User: An arginine sits on a strand at the binding site of my target, a lipocalin family protein from Flavobacterium, and I have an 80-residue minibinder for that site.

Target sequence: MRYLKLLLLTVLLTPTARTLAQKDHARKILGCWVFQKIEYDNKAVAENAESPAPNSVTVCFEAGGTYTTTEANSNTPITGTYAVSADGKTITQQRDNPEEGTLDENAVLSFININSMVLQLEFARLYFERKNKE

Starting binder: MEDVIQRVVVFFSLFGLFPSYKDKQVEKLAENAVEELKKMSPEEAKELLKEIKEALKRRNSNHSIFKKIIRVLEEVVKNM

Folding the sequences together gives this model.
């Protein structure tokens, strides 16, 4: 007699697949990641392109929505805010730099595994490894 | 033309993400872009400049260094 009400209540209490994916990616990104390499979608673009050295850059994401980027032998770190999209597929980053304008970036966020992250930019991929591997 | 657009667009992203990209790298990018523009027709050069401006708009990026690059490229196209 009331099994329909129980069914509806059970469905309403179950998180959606998009919500679960967003929570998973938002948790996986937390912590510090060490830059490894850039791969360009177009090899002609890669010719004579400059890249930071492997392991020279660390990006740390905090649960509160801030990030910090530091470099080996670096001066002042870069800071900013980030957000993982509702479907978990993209990350947006807004660098703090109010005197020089805005520096926003969007990337497709993916994980090869829990310790390996890839950010796909419009024409390049950035590879990161977790600093304190699990 | 596609190679030049992609190189500039990727640079915009890298400049925003990595502090190691500074004025020297910007100058090199601008010099390379100017050399490629000079190989194009005026119509192709105008299209490239349009694509670069649209890439900045897509990112909601409004940094003074990008204005410098755009101004340099606009001057080259004007003299073609």
């Amino acid at each position: 007699m009331r099994y329909l009400k129980l069914l509806l209540l059970t469905v309403l209490l179950t998180p959606t697949a998009r919500t679960l994916a967003q929570k998973d990616h938002a948790r996986k990104i937390l912590g510090c990641w060490v830059f490894q390499k850039i791969e360009y979608d177009n090899k002609a673009v890669a010719e004579n392109a400059e890249s930071p050295a492997p392991n020279s850059v660390t990006v740390c994401f905090e649960a509160g929505g801030t990030y910090t980027t530091t470099e080996a032998n670096s001066n002042t770190p870069i800071t900013g805010t980030y957000a993982v999209s509702a479907d978990g597929k993209t990350i947006t980053q807004q660098r703090d730099n109010p005197e020089e304008g805005t520096l926003d970036e969007n990337a497709v966020l993916s994980f090869i595994n829990i310790n390996s992250m890839v950010l796909q930019l419009e024409f390049a991929r950035l590879y990161f490894e977790r600093k304190n591997k699990e | 033309m596609e190679d030049v657009i992609q190189r500039v667009v990727v640079f915009f992203s890298l400049f925003g993400l990595f502090p190691s990209y500074k004025d020297k790298q910007v100058e090199k990018l601008a010099e390379n872009a100017v050399e490629e523009l000079k190989k194009m027709s005026p119509e192709e050069a105008k299209e490239l400049l349009k694509e670069i401006k649209e890439a900045l708009k897509r990112r909601n990026s409004n940094h003074s260094i990008f204005k410098k690059i755009i101004r340099v490229l606009e001057e080259v196209v004007k003299n073609m």

How does the binder sit?

Expert: Nothing here rests on measurement; every structure and outcome is predicted. The binder's first helix runs past target Y40, F123 and E105 and reaches that arginine, R95. The following loop meets target P52 and E71, while the stretch from helix 3 into helix 4 meets target E100 through E105. The starting binder is the current lead until a design beats it.

User: Is the binder replacement V26->M predicted to strengthen or weaken binding?

Expert: Neither; predicted binding stays about the same. Neither residue makes steady target contact from this spot in helix 2, so the current lead stands.

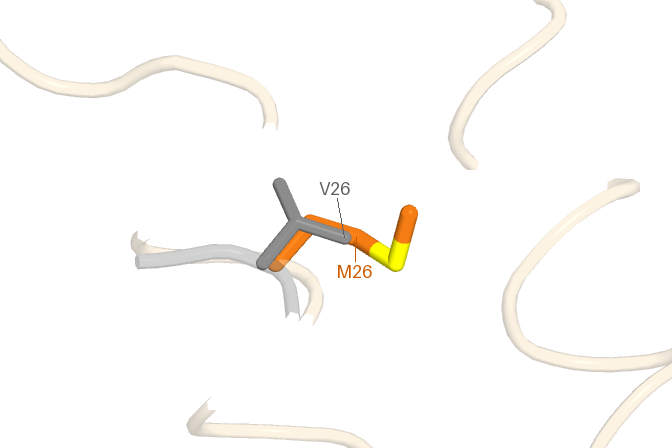
V26->M, with no target residue near enough to draw; close-ups show old side chains in gray, new ones in orange and target residues in blue. Each close-up shows one of several predicted models, with close polar atoms joined by dashes; the text counts only contacts that most of the models share.

User: Claim: the F15->H design is predicted to bind better than the current lead. Agree or disagree?

Expert: Disagree; it is predicted to bind worse. This helix 1 position keeps its backbone hydrogen bond to target R95 but loses contact with target L103. The smaller, more polar histidine is probably a poorer partner for leucine.

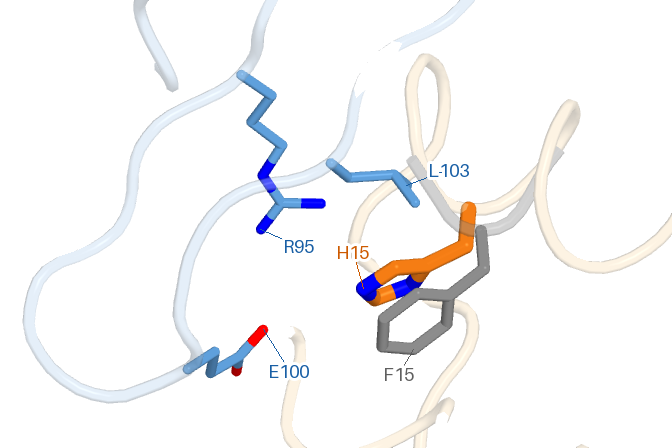
F15->H with target R95, E100 and L103.

User: Does S20->W leave predicted binding increased, decreased or unchanged?

Expert: Decreased. In the loop after helix 1, serine's backbone hydrogen bond to target E71 gives way to tryptophan lying against target S51, P52 and E71. Binder F18 and Y21 both lose target P52, suggesting that the large ring crowds its neighbours out.

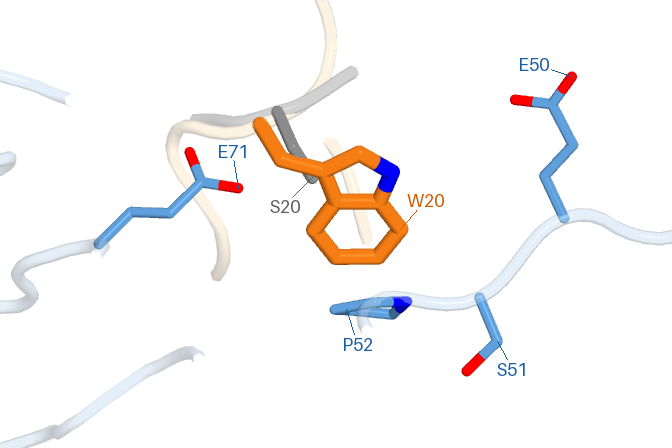
S20->W with target E50, S51, P52 and E71.

User: How would you characterise the predicted effect of L14->F?

Expert: Unfavourable. From helix 1, phenylalanine keeps leucine's contact with target I38 and adds target L126, but binder Y21 loses target E50 and P52. The extra bulk may shift the adjoining loop.

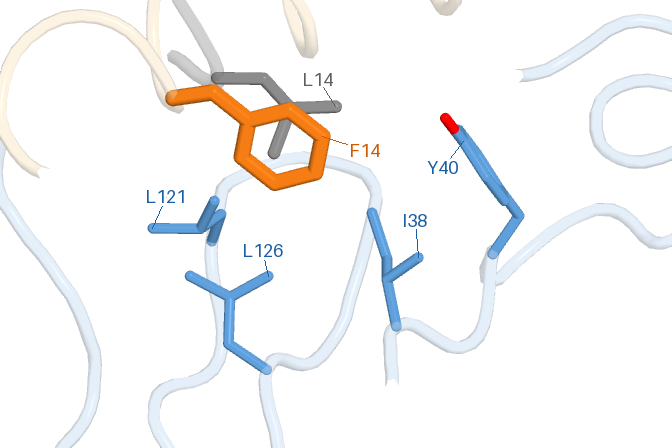
L14->F with target I38, Y40, L121 and L126.

User: Quick check on R7->A: predicted gain, loss or wash?

Expert: A wash. Alanine in helix 1 still touches target V45, and arginine's hydrogen bond to the backbone of target A44 appears dispensable. The starting binder remains the current lead.

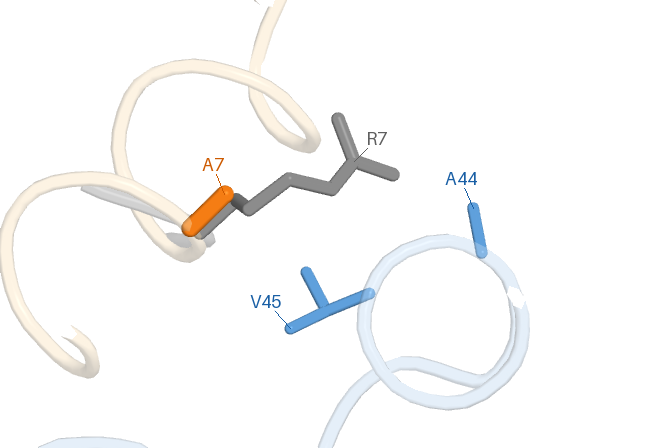
R7->A with target A44 and V45.

User: Should G16->L together with S61->V strengthen or weaken binding?

Expert: The pair is predicted to weaken it. Glycine in helix 1 only grazes target R95 and L103; leucine presses against both and target E105, while binder L17 loses its contacts with target E105 and L121. In the loop after helix 3, valine gives up serine's hydrogen bond to the backbone of target D104. Either replacement could be responsible.

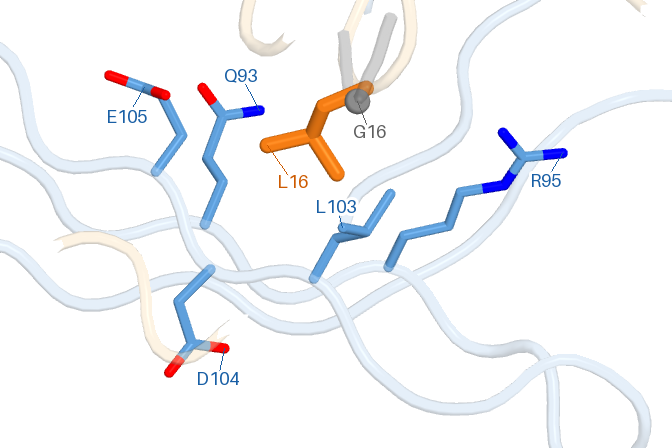
G16->L with target Q93, R95, L103, D104 and E105.

User: Suppose I claim that K22->N with R59->K improves predicted binding. Do you agree?

Expert: I agree, and this design becomes the current lead. Loop position 22 has no steady target contact either way, and lysine in helix 3 preserves arginine's salt bridge to target E105. The contacts do not explain the gain, and neither replacement can take sole credit.

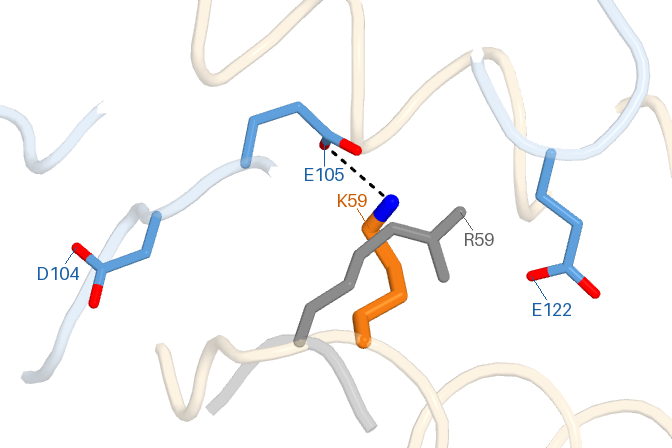
R59->K with target D104, E105 and E122.

User: Classify predicted binding with F15->Y and P19->T: increased, decreased or unchanged?

Expert: Greatly decreased. Tyrosine retains phenylalanine's contacts with target R95 and L103. Threonine hydrogen-bonds to target E71 but abandons proline's snug fit against target T69 and I78. That makes the loop replacement the likelier cause, though this design cannot separate the two.

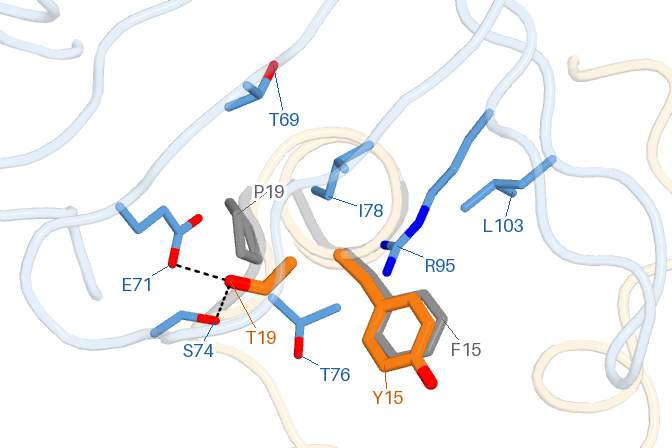
P19->T and F15->Y with target T69, E71, S74, T76, I78, R95 and L103.

User: What is the predicted effect of Q6->L plus G16->W?

Expert: Strongly unfavourable. Leucine in helix 1 keeps glutamine's contacts with target V45 and F123 and adds target N42. Tryptophan reaches target Y67, Q93, E105 and L119, and binder L17 again loses target E105. Position 16 may have little room, although both of its larger residues come with a second replacement.

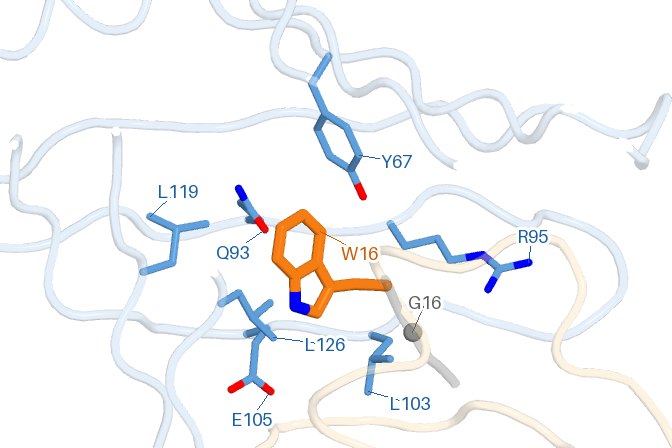
G16->W with target Y67, Q93, R95, L103, E105, L119 and L126.

User: Q6->I and R58->W: gain, loss or wash?

Expert: A large predicted loss. In the current lead, Q6 rests against target V45 and F123, and R58 in helix 3 forms a salt bridge with target E122. Tryptophan cannot supply that charge, but this design's placement is too uncertain to describe new contacts or assign blame.

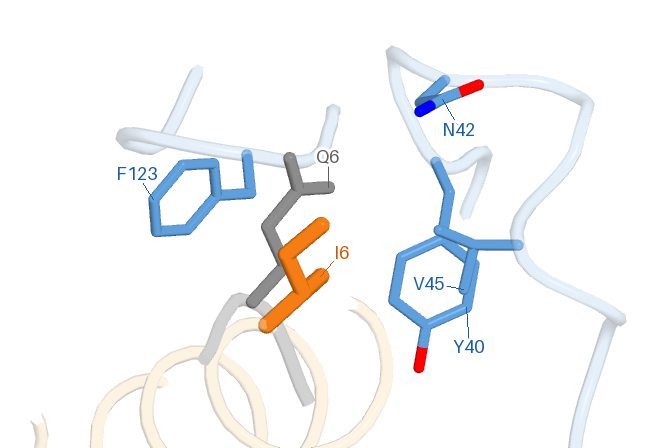
Q6->I with target Y40, N42, V45 and F123.

User: Is H63->W expected to strengthen or weaken binding?

Expert: It is expected to strengthen it, giving a new current lead. In the loop before helix 4, histidine touches target E100, T102 and L103. Tryptophan keeps these, extends to target R95 and N97, and hydrogen-bonds to the backbone of target T102. Its broad ring plausibly covers this patch better, outweighing hydrogen bonds lost by binder S61 and N62.

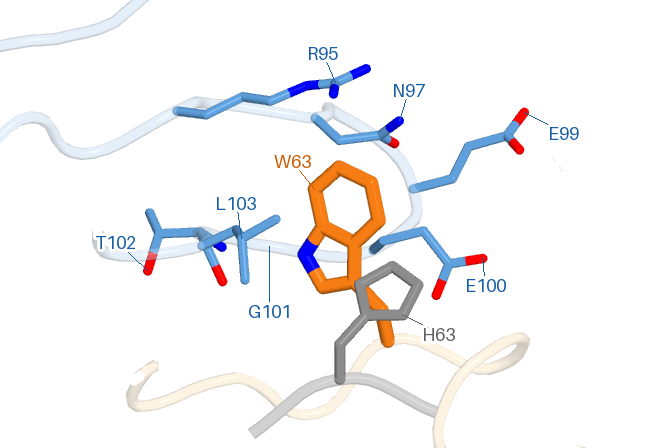
H63->W with target R95, N97, E99, E100, G101, T102 and L103.

User: Claim: E36->G makes a better predicted binder than the current lead. Agree?

Expert: No, it is predicted to be worse, and is dropped. Neither residue holds any steady contact with the target. Flexible glycine may loosen helix 2, which could explain why binder L14 loses target P52 and binder F15 loses target L103.

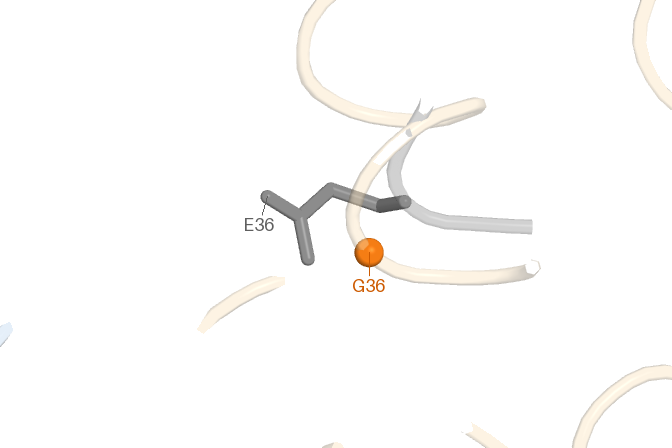
E36->G, with no target residue near enough to draw.

User: With S20->N, is predicted binding increased, decreased or unchanged?

Expert: Essentially unchanged, so serine stays. Asparagine rests against target E71 without serine's hydrogen bonds. Those bonds therefore seem optional, which supports bulk as the trouble with tryptophan here.

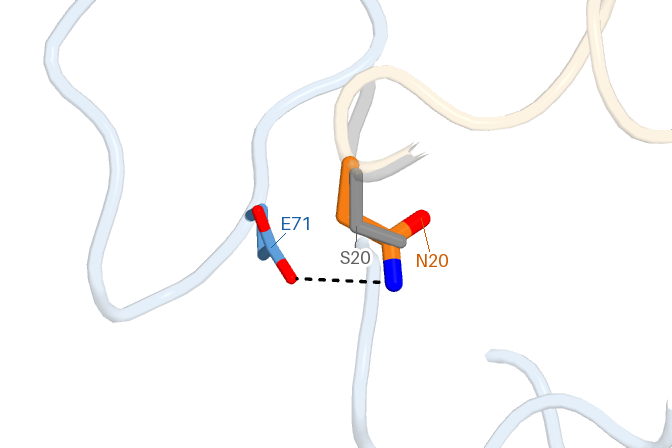
S20->N with target E71.

User: Characterise the effect of P19->H.

Expert: Predicted binding suffers badly. Histidine touches target P52 and hydrogen-bonds to target E71 and, through its backbone, R95. Like threonine, however, it loses target T69 and I78. Proline's compact, nonpolar ring probably both fits this spot and holds the loop in shape.

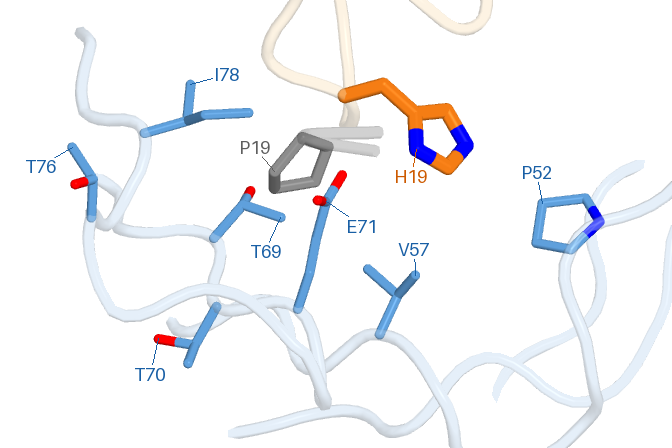
P19->H with target P52, V57, T69, T70, E71, T76 and I78.

User: Is S64->K a predicted gain, loss or wash?

Expert: A wash, and it is not kept. At the start of helix 4, lysine retains a backbone hydrogen bond to target E100 and reaches target E99, but forms no salt bridge with either. Binder W63 meanwhile loses some contact, perhaps offsetting any benefit.

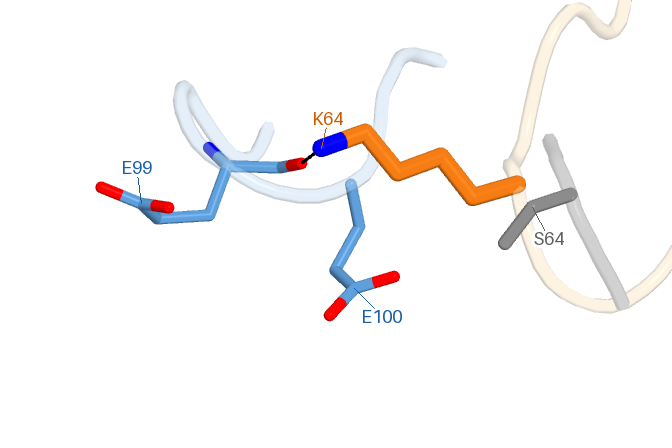
S64->K with target E99 and E100.

User: Would R7->A combined with L14->Y strengthen or weaken predicted binding?

Expert: Weaken it sharply. Alanine only brushes target V45, where arginine rests firmly. Tyrosine keeps target I38, trades target P52 for L126 and hydrogen-bonds to target Y40, while binder Y21 loses target E50 and P52, just as with phenylalanine. Since R7->A alone is neutral in the starting binder, the aromatic ring is the likelier cause.

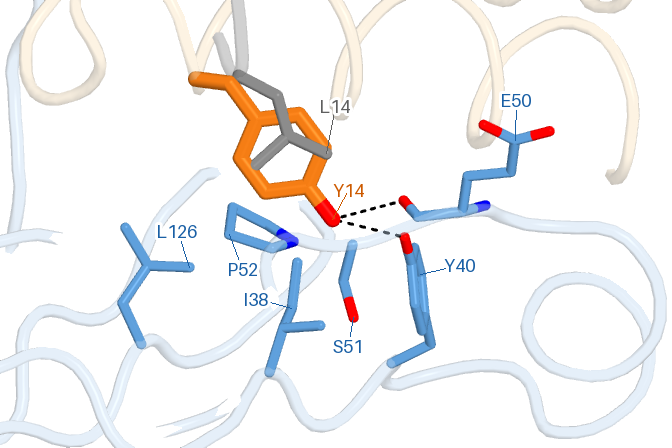
L14->Y with target I38, Y40, E50, S51, P52 and L126.

User: Claim: A33->V is predicted to bind better than the current lead. Agree or disagree?

Expert: Agree, and it becomes the current lead. Neither residue has steady target contact from helix 2, so the interface does not explain the gain. Valine might fill out the binder's own core, but that is conjecture.

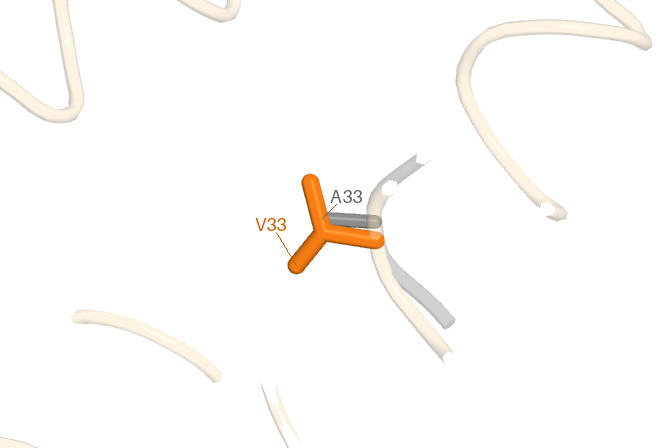
A33->V, with no target residue near enough to draw.

User: Which design is best overall?

Expert: The one carrying K22->N, A33->V, R59->K and H63->W. It is predicted to bind far better than the starting binder, with a confidently modelled interface.

Final binder: MEDVIQRVVVFFSLFGLFPSYNDKQVEKLAENVVEELKKMSPEEAKELLKEIKEALKRKNSNWSIFKKIIRVLEEVVKNM

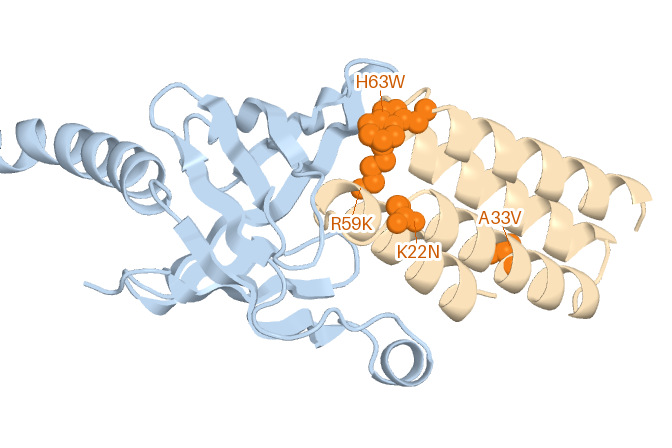
The whole final complex, with the target pale blue, the binder pale orange and side chains that differ from the start as orange spheres.

User: What does this target want from a binder?

Expert: The predictions favor close-fitting nonpolar side chains: leucine at binder position 14, phenylalanine at 15 against target L103, and proline at 19 against target T69 and I78. They favor tryptophan at 63, spread across target R95, N97 and L103.

Binder V9 and V10 against target F123, and F18 and Y21 around target P52, also carry the modelled interface, though they are never varied. Positive side chains at 58 and 59 complement target E122 and E105, but their individual worth is not isolated. Positions 7, 26 and 64 tolerate the replacements tried.

The predictions argue against aromatic rings at 14, a bulky residue at 20, polar substitutes for P19, histidine at 15, glycine at 36 and, less certainly, enlarging G16. Above all, they discourage adding contacts at the cost of binder Y21's hold on target E50 and P52.